Side-chain swaps in a nanobody against an Oleiphilus Rieske domain protein

A binder at this site has to satisfy two kinds of chemistry at once. The target, a Rieske domain-containing protein from an unclassified Oleiphilus, presents acidic side chains on strands and loops alongside loop-borne methionine, isoleucine and phenylalanine. Carboxylates are costly to take out of water without a polar partner, whereas nonpolar groups benefit from being covered.

Target sequence: MSHYHHVCSLEDLKKAQTLGYEIEDHEGFLVMNNTNVLAYRNSCPHIGMNLEFSENTFLEPDGRYIQCAMHGALFEIDTGLCIHGPCLNQYLEPVQVKVEDDQVLVSI

Starting nanobody (VHH): QVQLQESGGGLVQAGGSLRLSCTTSGRTDSIKYMSWFRQAPGEEREFVGAIIWRGGRTDYADSVKGRFTISRDNAKNTFYLQMNSLKTEDTAVYYCAARLRGIVRPGGSSYYWGQGTQVTVSS

Modelled complex:
């Protein structure tokens, strides 16, 4: 059964481009891809550690890929596929996300 | 909240060894994992290694793998970095950090950092 939880406004996400969140023991992050809002579990496939060590910093400097700060693994934004690093060909776990009334919600 | 205090830094010759300590206090029951990071002058802070608090699984940056070892002593709330075969490029300020489990706080930080301890490796 899907239960949606409010995370942030769409305006705030558009400004930040990426945003981490925690809901009890669920850790995730949001990422903008043009007008699309995507969400992934904040757990690197390599060892299950969080991807970022700085607040809301989930992309490599050029903004082309999601980056794990620990070992530099790179993931495609649209699919979560690891294309570089120790977890090559593994995926970030997607999280269901929707936008209602300019608010971003996730299902856990 | 968690308070972290590093110690054990100093000057050491290349090829030598040094052990850093990080004492934790406060809400230590909420710790998900502990990490060591380092920052050389003019460089960004870089990951060194981590230990998953439950189960004790460790992970290391490639540049230190095989030379550095992370361990913990739960009775003393202390987390260690044993550094062997030190090189001049290991010179940096070393920080311990704790990642905590949390409750809903969009945009919030889950990392707590110590003050850092200087390690200088001379040739």
């Amino acid at each position: 059964m899907s239960h949606y939880h409010h995370v942030c406004s769409l305006e705030d996400l558009k400004k930040a481009q990426t945003l981490g969140y925690e809901i009890e023991d669920h850790e995730g992050f949001l990422v903008m891809n043009n007008t699309n809002v995507l969400a992934y579990r904040n757990s690197c496939p390599h060892i299950g550690m969080n991807l970022e060590f700085s607040e809301n910093t989930f992309l490599e400097p050029d903004g082309r890929y999601i980056q794990c700060a620990m070992h530099g693994a790179l993931f495609e934004i649209d699919t979560g596929l690891c294309i570089h690093g120790p977890c090559l060909n593994q995926y970030l776990e997607p999280v269901q996300v929707k936008v209602e009334d300019d608010q971003v919600l996730v299902s856990i | 909240q968690v308070q972290l205090q590093e110690s054990g830094g100093g000057l050491v010759q290349a090829g030598g060894s040094l052990r850093l300590s990080c004492t934790t206090s406060g809400r230590t029951d909420s710790i998900k994992y502990m990490s060591w990071f380092r920052q050389a002058p003019g460089e960004e802070r870089e990951f060194v290694g981590a230990i998953i608090w439950r189960g004790g699984r460790t992970d290391y940056a490639d540049s230190v793998k095989g030379r550095f070892t992370i361990s913990r002593d739960n009775a003393k709330n202390t987390f260690y970095l044993q550094m062997n075969s030190l090189k001049t490029e290991d010179t940096a300020v070393y920080y311990c950090a704790a990642r905590l489990r949390g409750i809903v706080r969009p945009g919030g930080s889950s990392y707590y950092w110590g003050q850092g301890t200087q390690v200088t490796v001379s040739s």

All effects on binding described here come from predicted structures, and neither the structures nor the outcomes are laboratory measurements. Each design makes one swap in the baseline, meaning the best sequence so far, and is compared with it. Numbering runs sequentially along each chain, with no antibody scheme. Target residues are always marked as such, and all others belong to the nanobody.

1. R57→N replaces a CDR2 arginine that rests against target I47. Predicted affinity is essentially unchanged, and the baseline keeps R57. The shorter asparagine has no lasting contact with the target, which suggests that the arginine's packing contributes little here.

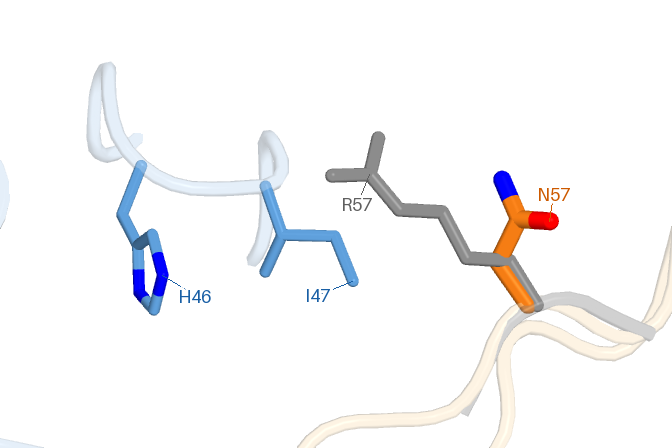
R57→N beside target H46 and I47, with the old side chain in gray, the new one in orange and target residues in blue. Here and below, any dashes link polar atoms that lie close in one sampled model; the text goes by what most predictions agree on, which may be fewer bonds.

2. R101→K exchanges one positive side chain for another in CDR3, where the arginine only grazes target E22. The swap is predicted to be harmless but brings no gain, so R101 stays. The lysine brushes target E22 and D25. Either base seems adequate for such a loose approach to the acidic surface.

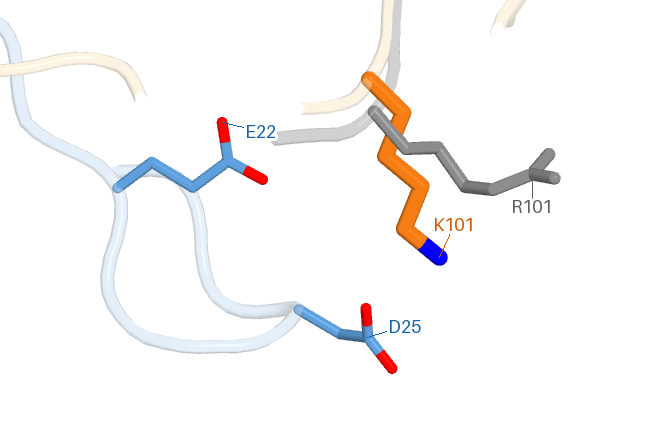
R101→K with target E22 and D25.

3. R99→N alters a CDR3 arginine that forms salt bridges with target E27 and E52 and lies against target N50. The modelled interface deteriorates, and the swap is dropped. The variant cannot be placed on the target with confidence, so its contacts are unknown. Asparagine probably lacks the reach and the charge to engage the glutamates.

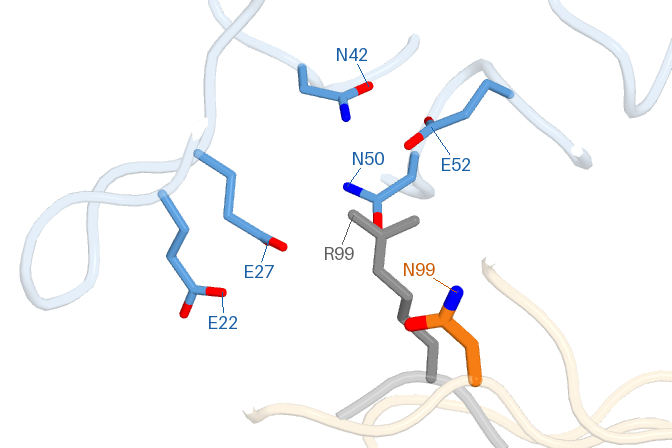
R99→N among target E22, E27, N42, N50 and E52.

4. Y111→F removes the hydroxyl from a CDR3 ring that sits against target F53. Predicted affinity holds about level, leaving Y111 in the baseline. The phenylalanine still meets target F53 and also touches target E52, S54 and E55. Elsewhere, F47 reaches target H71 and A97 reaches target F53, while P106 leaves target V7. The hydroxyl appears dispensable, and the wider spread of contacts brings no net benefit.

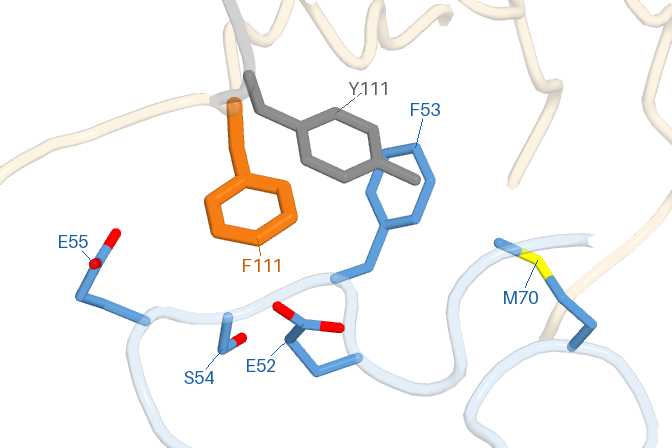
Y111→F with target E52, F53, S54, E55 and M70.

5. V104→R puts a long, charged side chain in place of a CDR3 valine that presses on target E22. Predicted affinity rises, and this design becomes the baseline. The arginine only skims target E22, with no salt bridge, and P106 loses its contact with target V7, so the contacts do not explain the gain. It may help to take a nonpolar, branched group away from a carboxylate, or to add positive charge near an acidic patch.

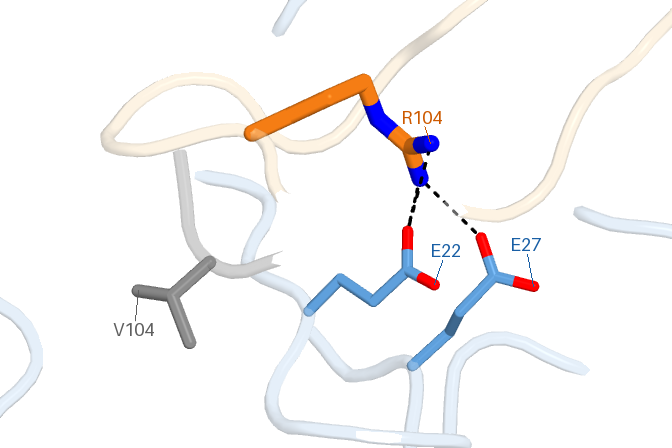
V104→R near target E22 and E27, with the old binder laid onto the new pose.

6. I52→F enlarges a CDR2 residue that, in the current baseline, makes only glancing contact with target M49. The swap is computed to be favorable and is carried forward. The ring lies against target I47 and M49, and the backbone of G107 gains a hydrogen bond to target N56. A broad aromatic face likely covers this nonpolar stretch of loop better than isoleucine does.

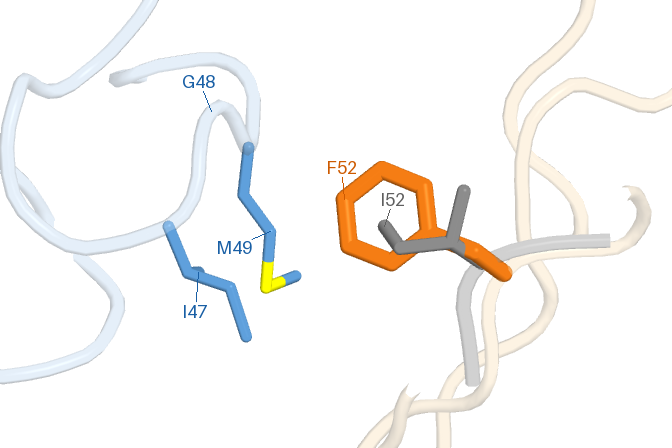
I52→F beside target I47, G48 and M49.

7. R99→T places a small polar residue where arginine pairs with target E27 and E52 and leans on target N50. Predicted affinity falls steeply, so R99 is retained. Threonine scarcely reaches target N50, and the salt bridges are gone. Hydrogen bonds from K32 to target N50 and from G107 to target N56 also disappear, as does the packing of D59 against target H71. New contacts of F47 with target H71 and Y111 with target M70 do not compensate. The arginine may steady the surrounding interface as well as supply charge.

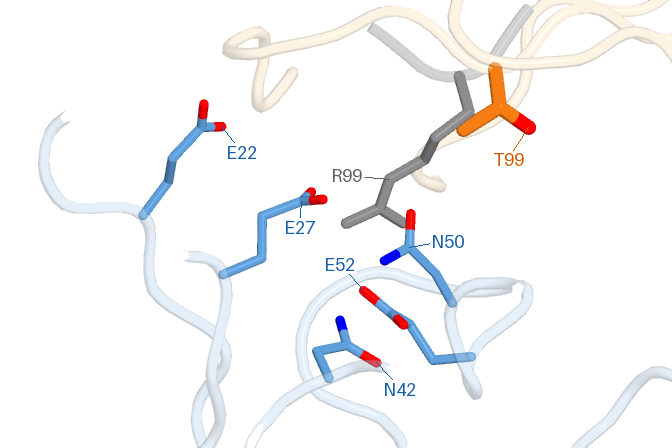
R99→T with target E22, E27, N42, N50 and E52.

8. F52→T trades the ring covering target I47 and M49 for a short side chain with a hydroxyl. This is predicted to weaken binding, and F52 stays. Threonine makes no persistent contact with the target. D59 picks up a hydrogen bond to target H46, while G107 loses its bond to target N56. Taken with the isoleucine comparison, this suggests that position 52 needs nonpolar bulk to span the gap.

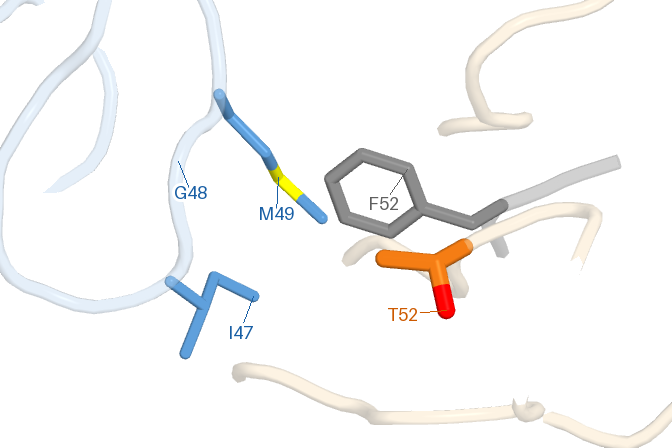
F52→T next to target I47, G48 and M49.

9. R104→P introduces proline where the arginine lightly touches target E22. The modelled interface improves, and P104 enters the baseline. Proline has no stable target contact of its own, but its neighbors gain some. R101 forms a salt bridge with target E27 and a hydrogen bond to the backbone of target D25, and R105 settles against target Y21, although the bond from G107 to target N56 is lost. Proline restricts the backbone and may hold CDR3 in a shape that presents these arginines well. Since it outperforms arginine, which outperforms valine, loop shape seems to matter more than charge at this position.

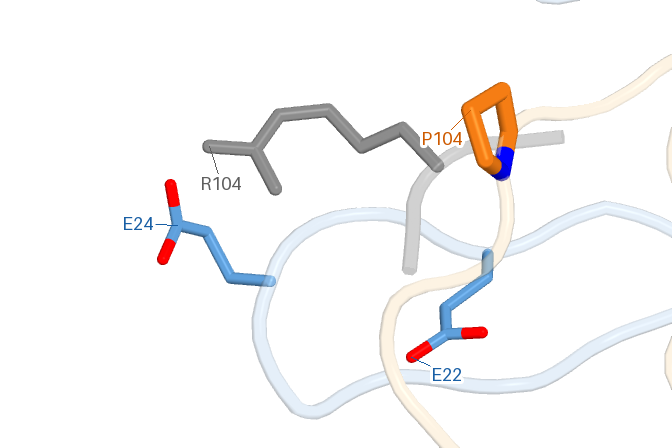
R104→P with target E22 and E24.

10. R99→G removes a side chain that now hydrogen-bonds to the backbone of target E52, besides pairing with target E27 and E52 and resting on target N50. The swap is computed to be strongly unfavorable and is not kept. No reliable binding pose emerges. Glycine may loosen the loop, but the simplest reading of asparagine, threonine and glycine together is that none replaces a long, positive side chain between the glutamates.

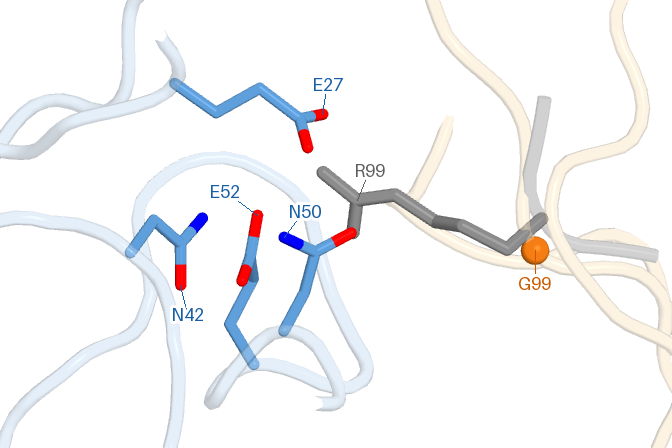
R99→G among target E27, N42, N50 and E52.

11. G108→E adds an acidic side chain at a CDR3 glycine that just brushes target E55. Predicted affinity falls sharply, and the baseline keeps G108. The glutamate finds no steady partner. R101 loses its links to target D25 and E27, and R105 leaves target Y21, although Y111 gains contacts with target S54 and E55, and F47 with target H71. Repulsion from the acidic surface could be responsible, or the loop may need a backbone conformation that favors glycine. This swap cannot separate the two.

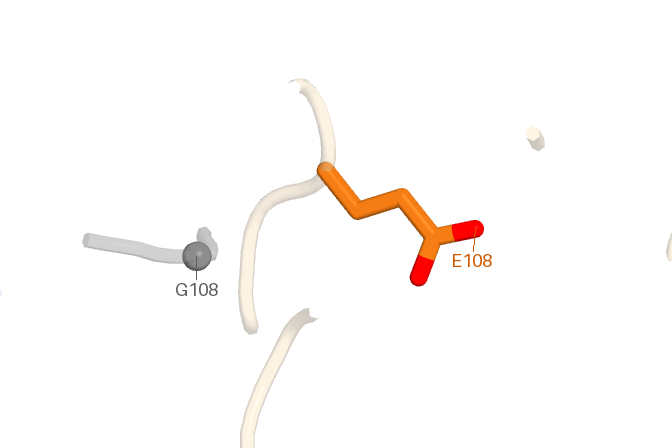
G108→E with the old binder laid onto the new pose and no target residue close enough to be drawn.

12. F52→T is now made in the baseline containing P104, where the ring rests on target M49. The modelled interface deteriorates markedly, and F52 is again retained. Threonine makes only marginal contact with target M49, F47 loses its contact with that methionine, and R101 separates from target D25 and E27. I103 gains a contact with target E22. The penalty is larger than in design 8, possibly because packing by CDR2 also supports the CDR3 contacts that arrive with P104.

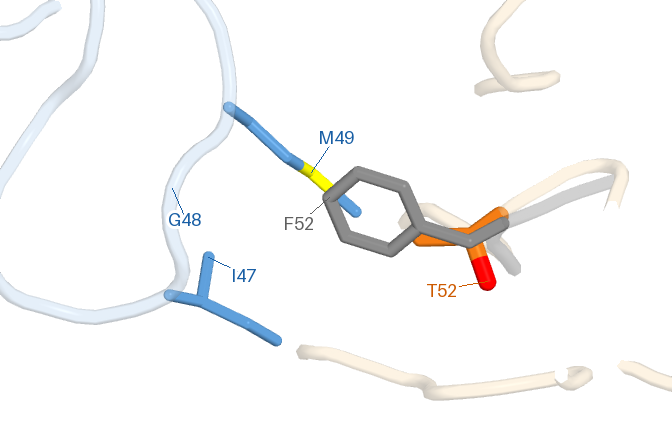
F52→T with target I47, G48 and M49.

13. P106→V replaces a CDR3 proline that has no consistent target contact in this baseline. The swap is predicted to be helpful and is adopted. Valine nestles against target V7, and G107 forms a backbone-to-backbone hydrogen bond with target G20. Both target residues lie in strands. Valine favors an extended backbone, so it plausibly lets this part of CDR3 line up along a target strand while adding a small nonpolar contact.

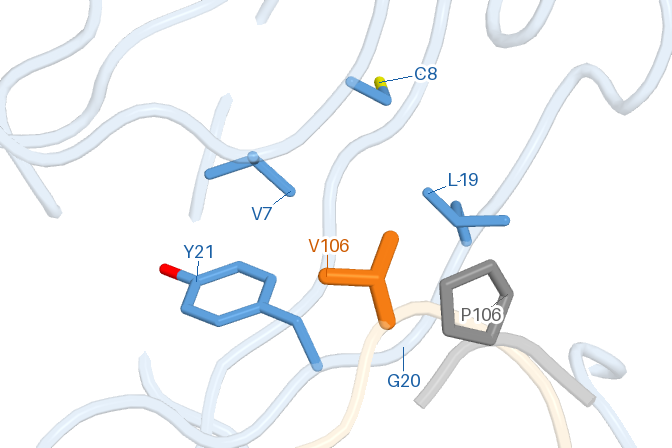
P106→V beside target V7, C8, L19, G20 and Y21.

14. Y33→R changes a CDR1 tyrosine that lies on target M49 and hydrogen-bonds to the side chain and backbone of target N50. This is predicted to weaken binding greatly, so Y33 remains. The variant's placement is too uncertain for its contacts to be read. Arginine can donate hydrogen bonds, but it presumably cannot reproduce the fit of a rigid ring against methionine with a hydroxyl held beside asparagine.

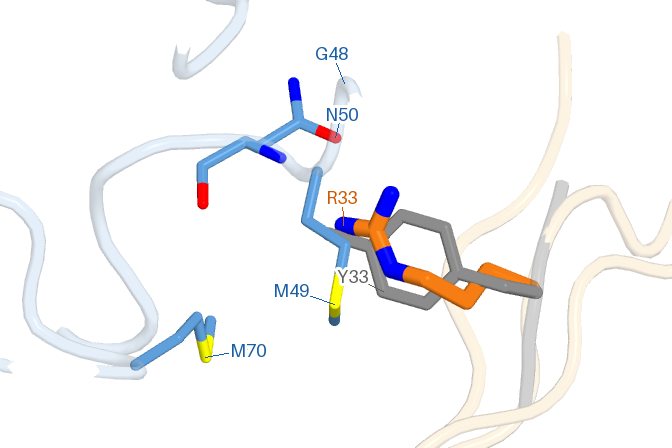
Y33→R with target G48, M49, N50 and M70, the variant laid onto the earlier design's pose.

15. D59→V substitutes a nonpolar residue for a CDR2 aspartate that touches target I47 and H71 and hydrogen-bonds to the histidine. The computed effect is about neutral, and D59 stays. Valine keeps the contact with target I47, while the backbone of Y60 now hydrogen-bonds to target H71. That replacement bond may be why the carboxylate can be spared.

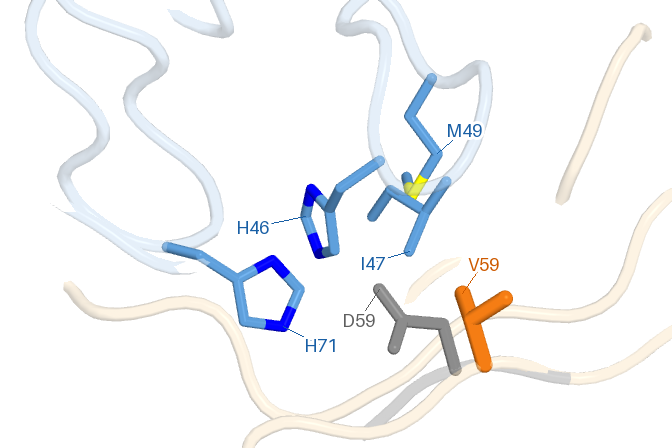
D59→V near target H46, I47, M49 and H71.

16. V106→F puts an aromatic ring in place of the valine that contacts target V7. The swap is predicted to be very harmful and is discarded. Phenylalanine holds no steady contact with the target, and neighboring R105 loses a salt bridge with target E52. The ring is probably too large for the space valine occupies, and its displacement may disturb the loop.

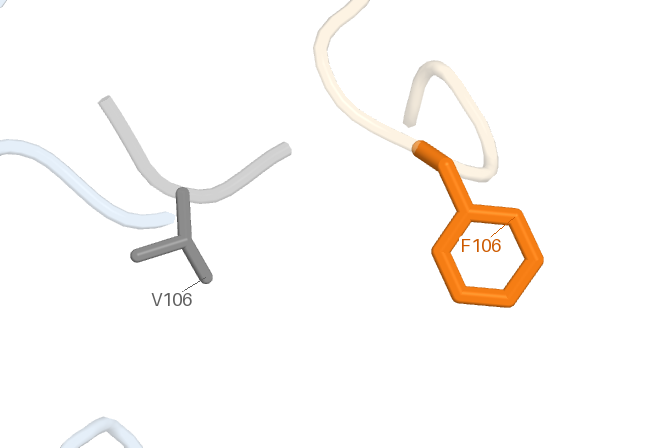
V106→F with the old binder laid onto the new pose and no target residue near enough to be shown.

The best sequence overall is design 13, which differs from the start by I52→F + V104→P + P106→V. Its predicted affinity is far above that of the starting nanobody, and its interface is modelled with confidence.

Final nanobody: QVQLQESGGGLVQAGGSLRLSCTTSGRTDSIKYMSWFRQAPGEEREFVGAIFWRGGRTDYADSVKGRFTISRDNAKNTFYLQMNSLKTEDTAVYYCAARLRGIPRVGGSSYYWGQGTQVTVSS

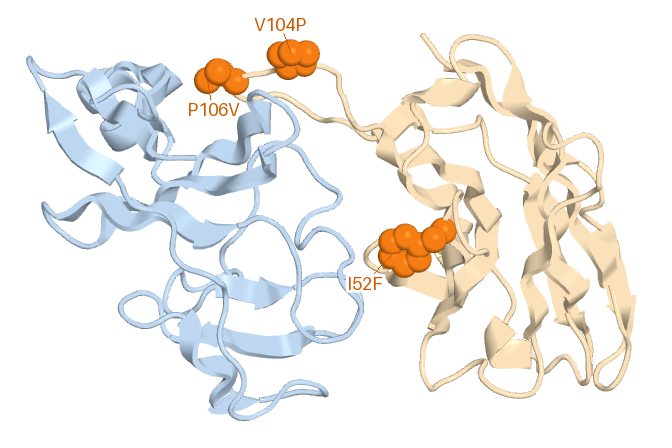
The whole final complex, with the target in pale blue, the binder in pale orange and the side chains that differ from the start as orange spheres.

Against the acidic part of this target, the predictions favor precisely placed positive charge. The clearest case is R99, which bridges target E27 and E52 and for which every replacement tried is computed to be unfavorable. In the final model, K32 also pairs with target E27 and R105 with target E52, though neither position is tested by a swap.

Against the nonpolar loops, the predictions favor aromatic rings, especially Y33 and F52 on target M49, with the tyrosine also bonding to target N50. The untested framework residues F37, R45, F47 and W113 help cover target F53 and M70. There is more latitude at positions 57, 59, 101 and 111, where asparagine, valine, lysine and phenylalanine respectively are predicted to be harmless, although the lysine result predates the contacts that R101 gains with P104.

Within CDR3, the predictions favor proline at 104, a compact valine at 106 and glycine at 108, a combination in which the loop's backbone pairs with that of target G20 and E22. They argue against short, neutral side chains at 99, a small polar residue at 52, arginine at 33, a bulky ring at 106 and glutamate at 108.